The target was ribosome hibernation promoting factor from Gammaproteobacteria.

Target sequence: MQISVSGHHVQVTEAIEQYIHKKLGRLEKHFQPILSSQVVLTVDRNRQKAESTIHISGVEVFAEAESDNLYASIDKMSKKLDRKIIELKRKWVSKRHQGRQHNSE

Starting minibinder: QRRLRRRFESDEDMERFAREEARRADERLARRALRAYEEGGGDNGAFAVLAPYLEERYGIDDAEHILAYWRYLRRRYRRRQ

In silico complex, binder last:
């Protein structure tokens, strides 16, 4: 998975990049290949936001979260992506099962 | 070398040594996290210090738990200064 990180009003430090790589890297436990992830971090006074778009085999999955701590926002955002990927995996397994029944003659 | 190379005479001696090493590590971590906080990093700076330690030592990688630990350290060590 290729990960790009950009920041608005926040410097993207090595610590932040490493945390993002760790959290998004865990998504590959559930589904591969994940082709890319685009992460945008925004800090605005008391609000710290993390957004990510991940690209999986012709599908894009988006999640965002904000809180008063950037790492908490990254954590919440990654958890939302995790849930969405698990749901996608279940839907694809279900379609394959139904497709087998359809092709059975 | 300040670390003893002698064998431990009992399980109690081994446990006491381990507790003392844990205490020293916690103090070093608290000082590092507080320094990051005070030098302009704020809560995000302290988090960056704590996160790898808590994951390696305790398997804690959830931001909610790491922030709770930071609040504990901030209260404990700020009062003592």
């Amino acid at each position: 998975m290729q990960i790009s990180v950009s920041g608005h009003h926040v410097q993207v430090t090595e610590a932040i990049e490493q945390y993002i790589h760790k959290k998004l890297g865990r998504l590959e436990k559930h589904f591969q290949p994940i082709l890319s992830s685009q992460v945008v971090l925004t800090v605005d006074r008391n609000r710290q936001k993390a957004e990510s778009t991940i690209h999986i085999s012709g599908v894009e999955v988006f999640a965002e979260a904000e809180s008063d701590n950037l790492y908490a926002s990254i954590d919440k955002m990654s958890k939302k992506l995790d849930r969405k990927i698990i749901e996608l995996k279940r839907k694809w397994v279900s379609k394959r099962h139904q497709g087998r029944q359809h092709n059975s003659e | 070398q300040r670390r003893l190379r002698r064998r431990f005479e009992s399980d109690e001696d081994m446990e006491r040594f381990a507790r003392e090493e844990a205490r020293r590590a916690d103090e070093r971590l608290a000082r590092r996290a507080l320094r990051a906080y005070e030098e302009g990093g704020g809560d995000n700076g302290a988090f960056a210090v704590l996160a790898p330690y808590l994951e390696e030592r305790y398997g804690i990688d959830d931001a909610e738990h790491i922030l709770a630990y930071w609040r504990y350290l901030r209260r404990r060590y700020r009062r003592r200064q």

Every structure and outcome here was predicted by computer rather than measured in an experiment.

## Trial 1: Ala63

Relative to the starting design, valine in place of Ala63 made a poorer predicted binder. On the binder's fourth helix, alanine had rested against target Ala72 and Asp75, its backbone hydrogen bonding to Asp75. The valine variant could not be placed reliably, perhaps because a branched side chain crowded this close approach. The starting sequence remained the working design.

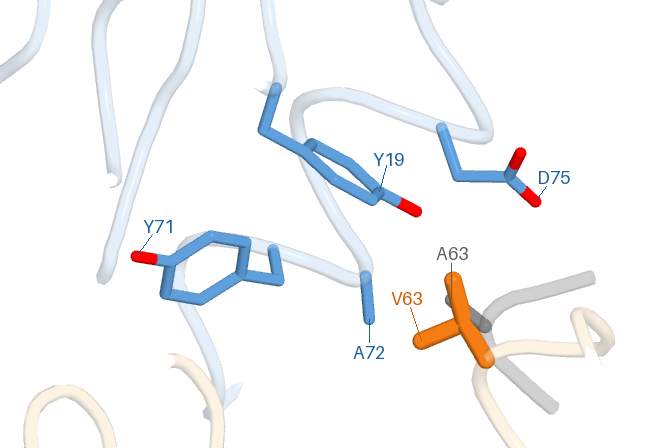
Valine (orange) in place of Ala63 (gray), with target Tyr19, Tyr71, Ala72 and Asp75 in blue. Each close-up shows one of several predicted models, with close polar atoms joined by dashes; the text goes by what most predictions agree on, which may be fewer bonds.

## Trial 2: Phe47 and Leu67

With serine in place of Phe47 and histidine in place of Leu67, the complex showed impaired predicted binding. Phe47, on the binder's third helix, had leaned on target Tyr19 and Tyr71, while Leu67, on the fourth, met target Asn69. No dependable complex emerged. Both changes gave up hydrophobic surface, so either could have been responsible.

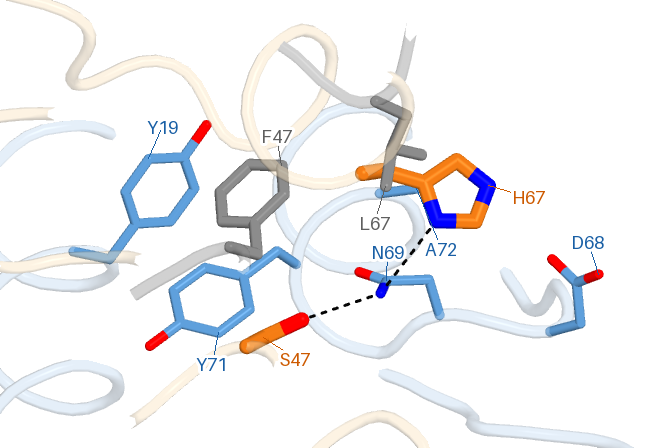
Serine in place of Phe47 and histidine in place of Leu67, with target Tyr19, Asn69 and Tyr71.

## Trial 3: Asp43

The outcome of serine in place of Asp43 was a large gain in predicted binding. Aspartate, on the binder's third helix, had only grazed target Asn69, whereas serine hydrogen bonded to it through both side chain and backbone. Binder Asp61 also gained a salt bridge to target Lys23. A small, neutral hydroxyl probably suited this spot near target Asp68 better than a negative charge did. Ser43 joined the working design.

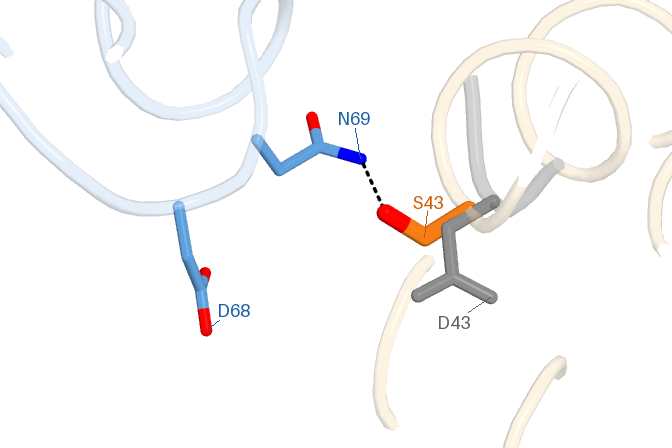
Serine in place of Asp43, with target Asp68 and Asn69.

## Trial 4: Phe47 and Arg79

With histidine in place of Phe47 and alanine in place of Arg79, the binder was expected to hold the target much less tightly. Its position became uncertain. Arg79, in a binder loop, had made no lasting contact, so suspicion fell on the smaller, more polar ring facing the target's tyrosines, though the changes were not separated.

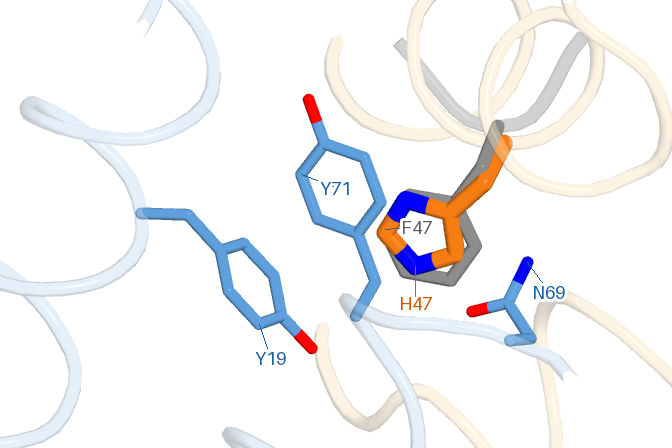
Histidine in place of Phe47, with target Tyr19, Asn69 and Tyr71.

## Trial 5: Asp62 and Ala63

Relative to the working design, tryptophan in place of Asp62 and histidine in place of Ala63 made a far poorer predicted binder. Asp62, in the loop before the binder's fourth helix, had formed a salt bridge with target Lys79 despite lying near the like-charged target Asp75. No convincing arrangement was found. Losing that bridge or forcing bulk into alanine's small space could have explained it.

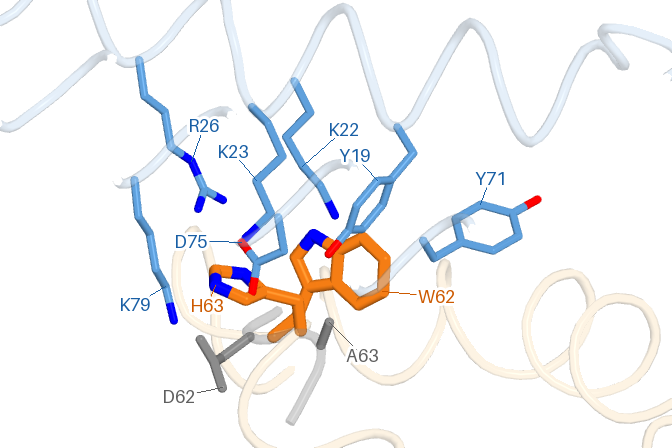
Tryptophan in place of Asp62 and histidine in place of Ala63, overlaid on the earlier pose, with target Asp75 and Lys79.

## Trial 6: Arg7

With glutamate in place of Arg7, the complex showed essentially unchanged predicted binding. Neither side chain at this binder loop position kept contact with the target, which probably explained why reversing the charge mattered so little. The change was not kept.

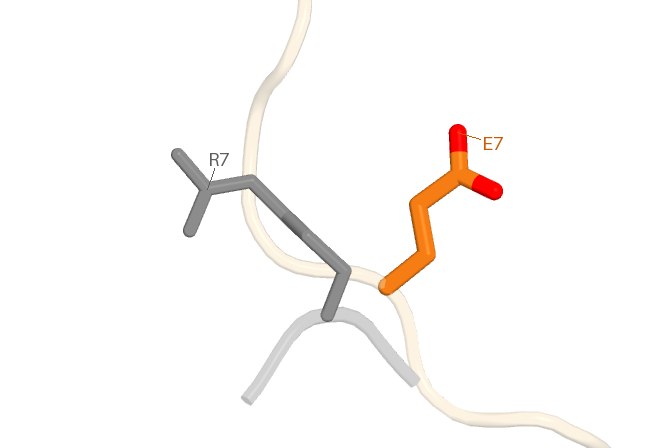
Glutamate in place of Arg7, the old binder overlaid on the new pose, with no target residue close enough to draw.

## Trial 7: Ser43 and Phe47

The outcome of histidine in place of Ser43 and methionine in place of Phe47 was a large loss of predicted binding. The pair removed both the hydroxyl that bonded to target Asn69 and the flat ring that met target Tyr19 and Tyr71. The resulting structure was too uncertain to suggest which mattered more.

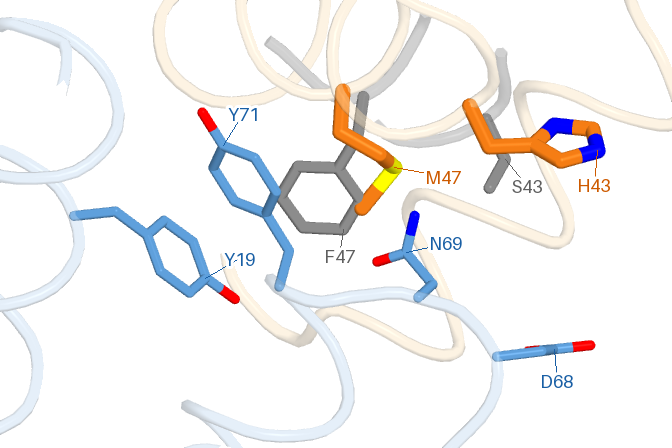
Histidine in place of Ser43 and methionine in place of Phe47, with target Tyr19, Asn69 and Tyr71.

## Trial 8: Phe47 and Asp62

With tyrosine in place of Phe47 and lysine in place of Asp62, the design was predicted to bind far less tightly. It had no well-defined position on the target. Lysine may have turned attraction to target Lys79 into repulsion, while tyrosine added a hydroxyl that the aromatic contact may not have suited.

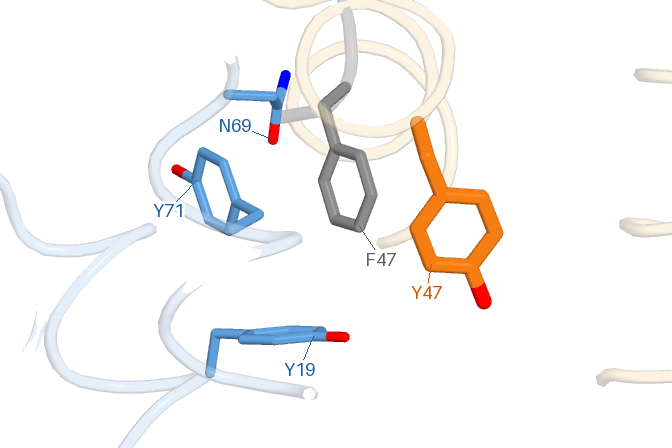
Tyrosine in place of Phe47, overlaid on the earlier pose, with target Tyr19, Asn69 and Tyr71.

## Trial 9: Asn44 and Glu64

Methionine in place of Asn44 and lysine in place of Glu64 made a much poorer predicted binder than the working design. Asn44, on the binder's third helix, had hydrogen bonded to the target's Gln48, Asn69 and Leu70 backbone while lying against its Tyr71. Glu64, on the fourth helix, had only brushed target Asp75. The variant gave no trustworthy complex, plausibly because methionine could not reproduce the amide's hydrogen bonds, though the charge reversal may have contributed.

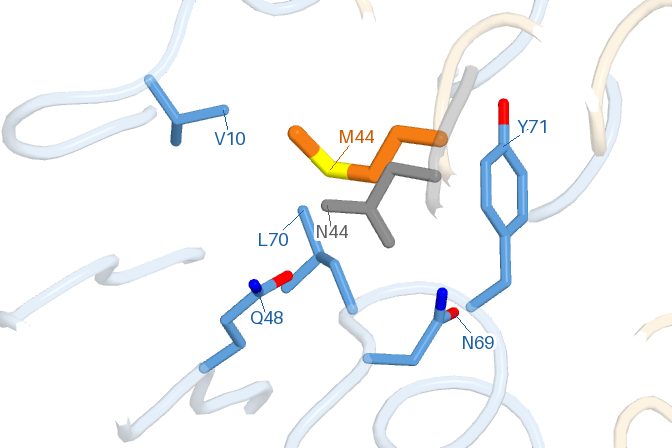
Methionine in place of Asn44, with target Gln48, Asn69, Leu70 and Tyr71.

## Trial 10: Ala48 and Asp62

With leucine in place of Ala48 and glutamate in place of Asp62, the complex showed severely impaired predicted binding. Ala48, on the binder's third helix, had just reached target Ala15 and Tyr71, and binder Asp62 had paired with target Lys79. Both changes added size without altering charge, suggesting a problem of fit, but there was no reliable structure to confirm it.

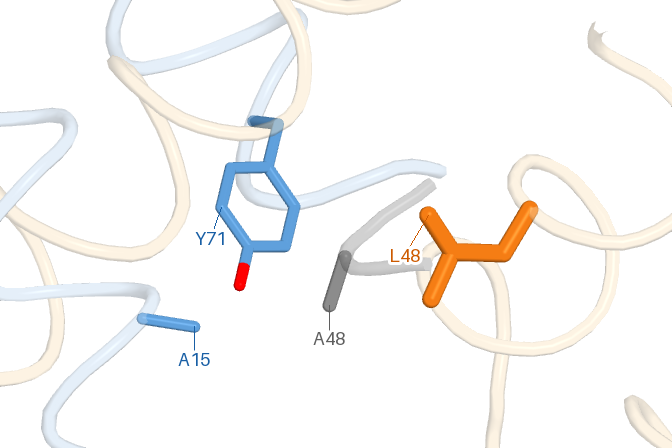
Leucine in place of Ala48, overlaid on the earlier pose, with target Ala15 and Tyr71.

## Trial 11: Glu27 and Trp70

The outcome of proline in place of Glu27 and phenylalanine in place of Trp70 was a gain in predicted binding. These positions, on the binder's second and fourth helices, had no consistent contact with the target before or after. Binder Arg5 came near the like-charged target Arg26, hardly an obvious benefit. The contacts did not explain the gain. Both changes entered the working design.

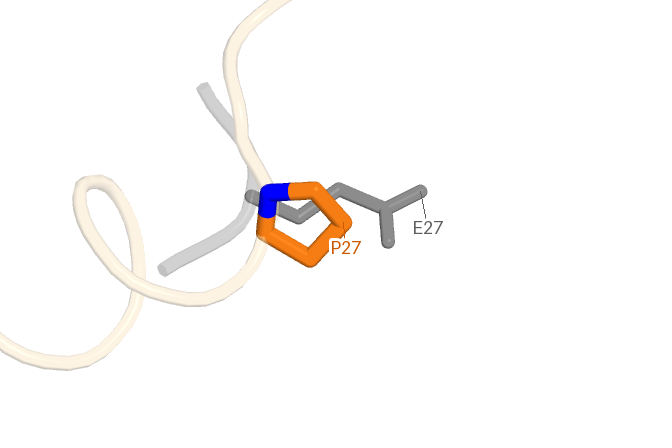
Proline in place of Glu27, with no target residue near enough to show.

## Trial 12: Asp62 and Leu67

With glycine in place of Asp62 and glutamine in place of Leu67, the binder was expected to grip the target much less tightly. Glycine lost the salt bridge to target Lys79 and only skimmed the surface, while glutamine gave up leucine's contact with target Asn69. Binder Phe47 left target Tyr19 and met Asn69. New packing by binder Asn44 and Ala63 apparently did not compensate.

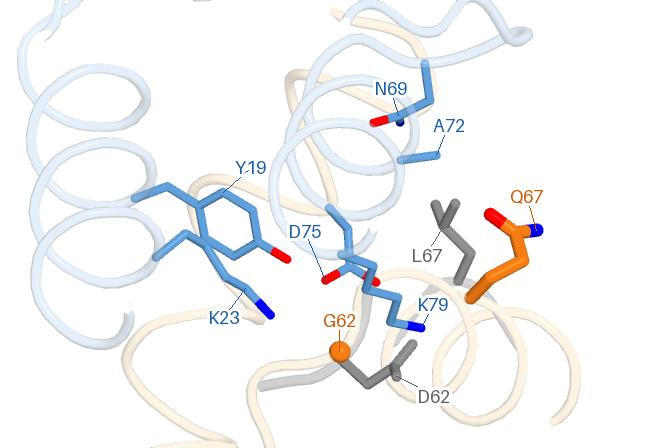
Glycine in place of Asp62 and glutamine in place of Leu67, with target Tyr19, Asn69, Asp75 and Lys79.

## Trial 13: Ser43 and Phe47

Relative to the working design, alanine in place of Ser43 and glutamine in place of Phe47 made a far poorer predicted binder. Where it sat was unresolved. Alanine had no hydroxyl to offer target Asn69, and flexible, polar glutamine was probably a weak substitute for a ring against the target's tyrosines.

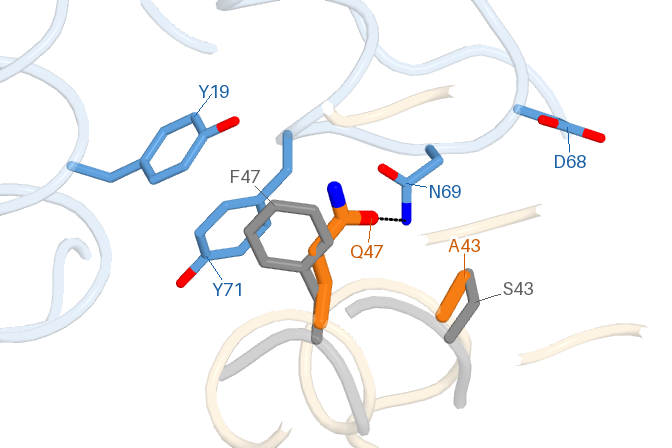
Alanine in place of Ser43 and glutamine in place of Phe47, with target Tyr19, Asn69 and Tyr71.

## Trial 14: Asp26 and Glu55

With proline in place of Asp26 and aspartate in place of Glu55, the complex showed improved predicted binding. On the binder's third helix, the shorter Asp55 kept the salt bridge to target Lys22 but no longer lay against it. Binder Asp61 gained packing with target Lys23. Position 26 made no persistent contact either way, though proline may have stiffened its loop. Neither change could be credited alone, and both were carried forward.

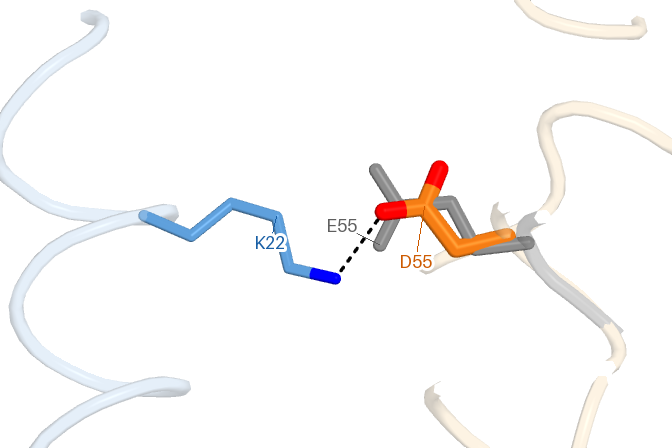
Aspartate in place of Glu55, with target Lys22.

## Trial 15: Asn44 and Asp61

The outcome of glycine in place of Asn44 and arginine in place of Asp61 was a steep loss of predicted binding. From its binder loop, Asp61 had formed salt bridges with target Lys23 and Arg26, and its backbone had bonded to target Tyr19 and Lys23. The variant found no clear footing. Arginine probably repelled that positive patch, while glycine removed the amide at position 44.

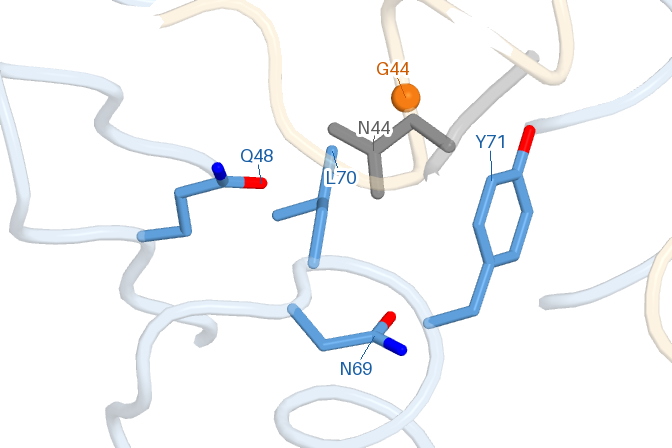
Glycine in place of Asn44, with target Gln48, Asn69, Leu70 and Tyr71.

## Trial 16: Asn44

With threonine in place of Asn44, the design was predicted to bind far less tightly. This change alone was enough to leave the complex poorly defined. Threonine is polar too, but it is shorter and branched, and probably could not span the target's Gln48, Asn69 and Leu70 backbone as asparagine had.

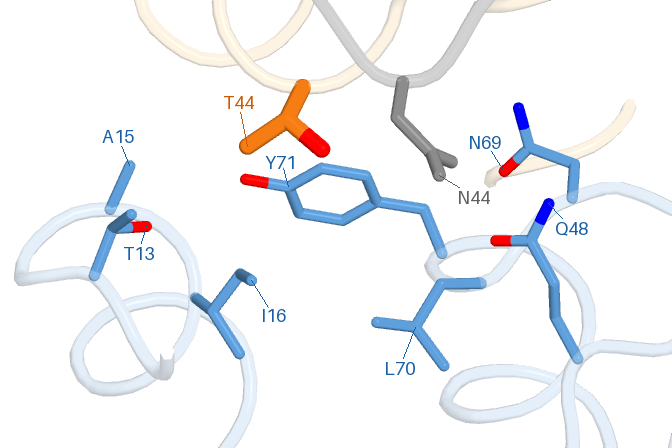
Threonine in place of Asn44, with target Gln48, Asn69, Leu70 and Tyr71.

## Trial 17: Phe47 and Glu64

Tyrosine in place of Phe47 and aspartate in place of Glu64 made a much poorer predicted binder than the working design. The new ring still met target Tyr19 and Tyr71 and even hydrogen bonded to Tyr19, while binder Asp64 grazed target Lys76 instead of Asp75. However, binder Asp61 lost its backbone bond to target Tyr19 and its packing with Lys23, and binder Arg5 stopped resting on target Arg26. The hydroxyl may have disturbed nearby contacts, although the shorter acid could have shared the blame.

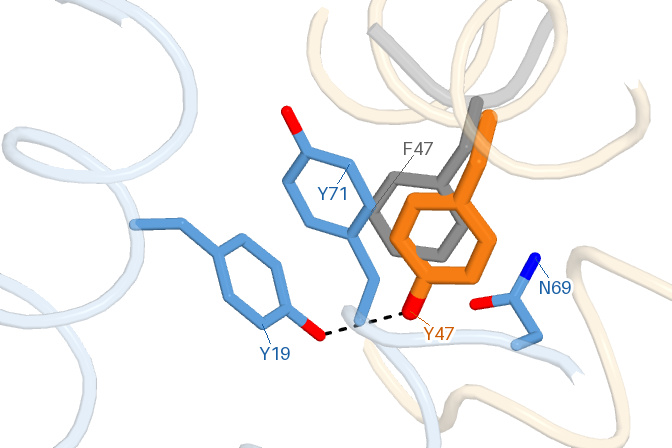
Tyrosine in place of Phe47, with target Tyr19, Asn69 and Tyr71.

## Trial 18: Asn44 and Leu67

With histidine in place of Asn44 and arginine in place of Leu67, the complex showed greatly impaired predicted binding. Histidine lay against target Leu70 but made none of asparagine's hydrogen bonds. Arginine kept contact with target Asn69 and added a salt bridge to target Asp68. That bridge apparently could not offset the losses, which included binder Ser43's backbone bond to target Asn69 and binder Phe47's contact with target Tyr19.

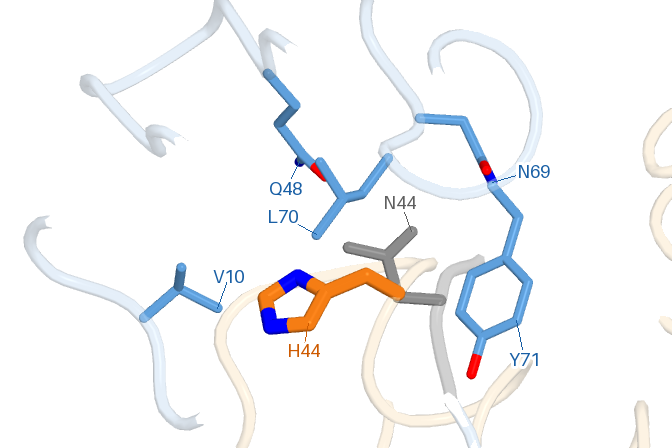
Histidine in place of Asn44, with target Gln48, Asn69, Leu70 and Tyr71.

## Trial 19: Phe47

The outcome of aspartate in place of Phe47 was a large loss of predicted binding. Aspartate still touched target Tyr71 and hydrogen bonded to target Asn69, but it no longer reached Tyr19, and binder Ser43 lost its backbone bond to Asn69. Although binder Ala51 now met target Tyr19, a small charged group seemed unable to replace a broad hydrophobic ring.

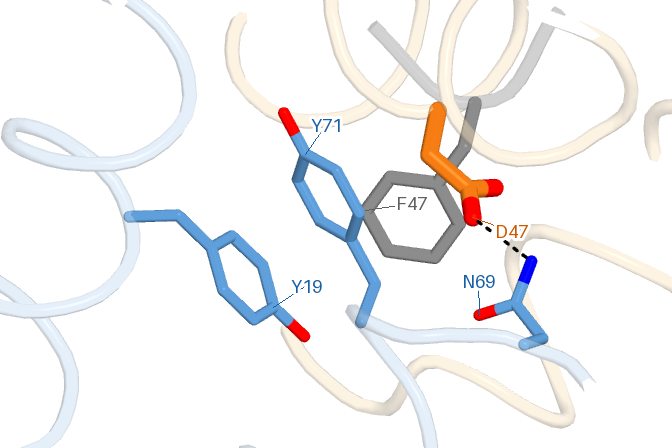
Aspartate in place of Phe47, with target Tyr19, Asn69 and Tyr71.

## The final design

The best design came from trial 14 and was predicted to bind far better than the starting sequence. It carried Pro26, Pro27, Ser43, Asp55 and Phe70.

Final sequence: QRRLRRRFESDEDMERFAREEARRAPPRLARRALRAYEEGGGSNGAFAVLAPYLDERYGIDDAEHILAYFRYLRRRYRRRQ

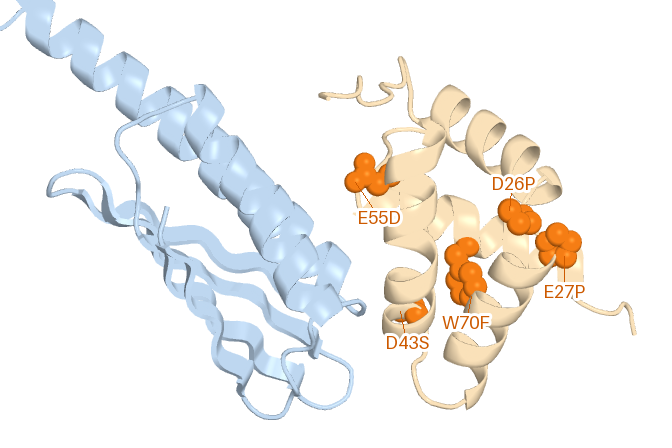
The final complex, with the target pale blue, the binder pale orange and the side chains that differ from the start as orange spheres.

## What this target wants

On the binder's third helix, the predictions favored a small hydroxyl at position 43 for target Asn69, asparagine at 44 for the target's Gln48, Asn69 and Leu70 backbone, and phenylalanine at 47 against target Tyr19 and Tyr71. Single changes supported each of these preferences, as well as one for small alanine at 63, close against target Ala72 and Asp75.

They also favored binder acids facing the target's positive residues: Asp55 for Lys22, Asp61 for Lys23 and Arg26, and Asp62 for Lys23 and Lys79. Binder Leu67 supplied nonpolar packing against target Asn69. These preferences were less certain because they came from paired changes, as did the possible benefits of Pro26, Pro27 and Phe70 outside the interface.

The predictions argued against added bulk at binder position 63, replacing Asn44 or Phe47 even with similar residues and, more tentatively, positive charge at 61 or 62. A new hydrogen bond or salt bridge did not improve predicted binding when the central contacts were lost along the way.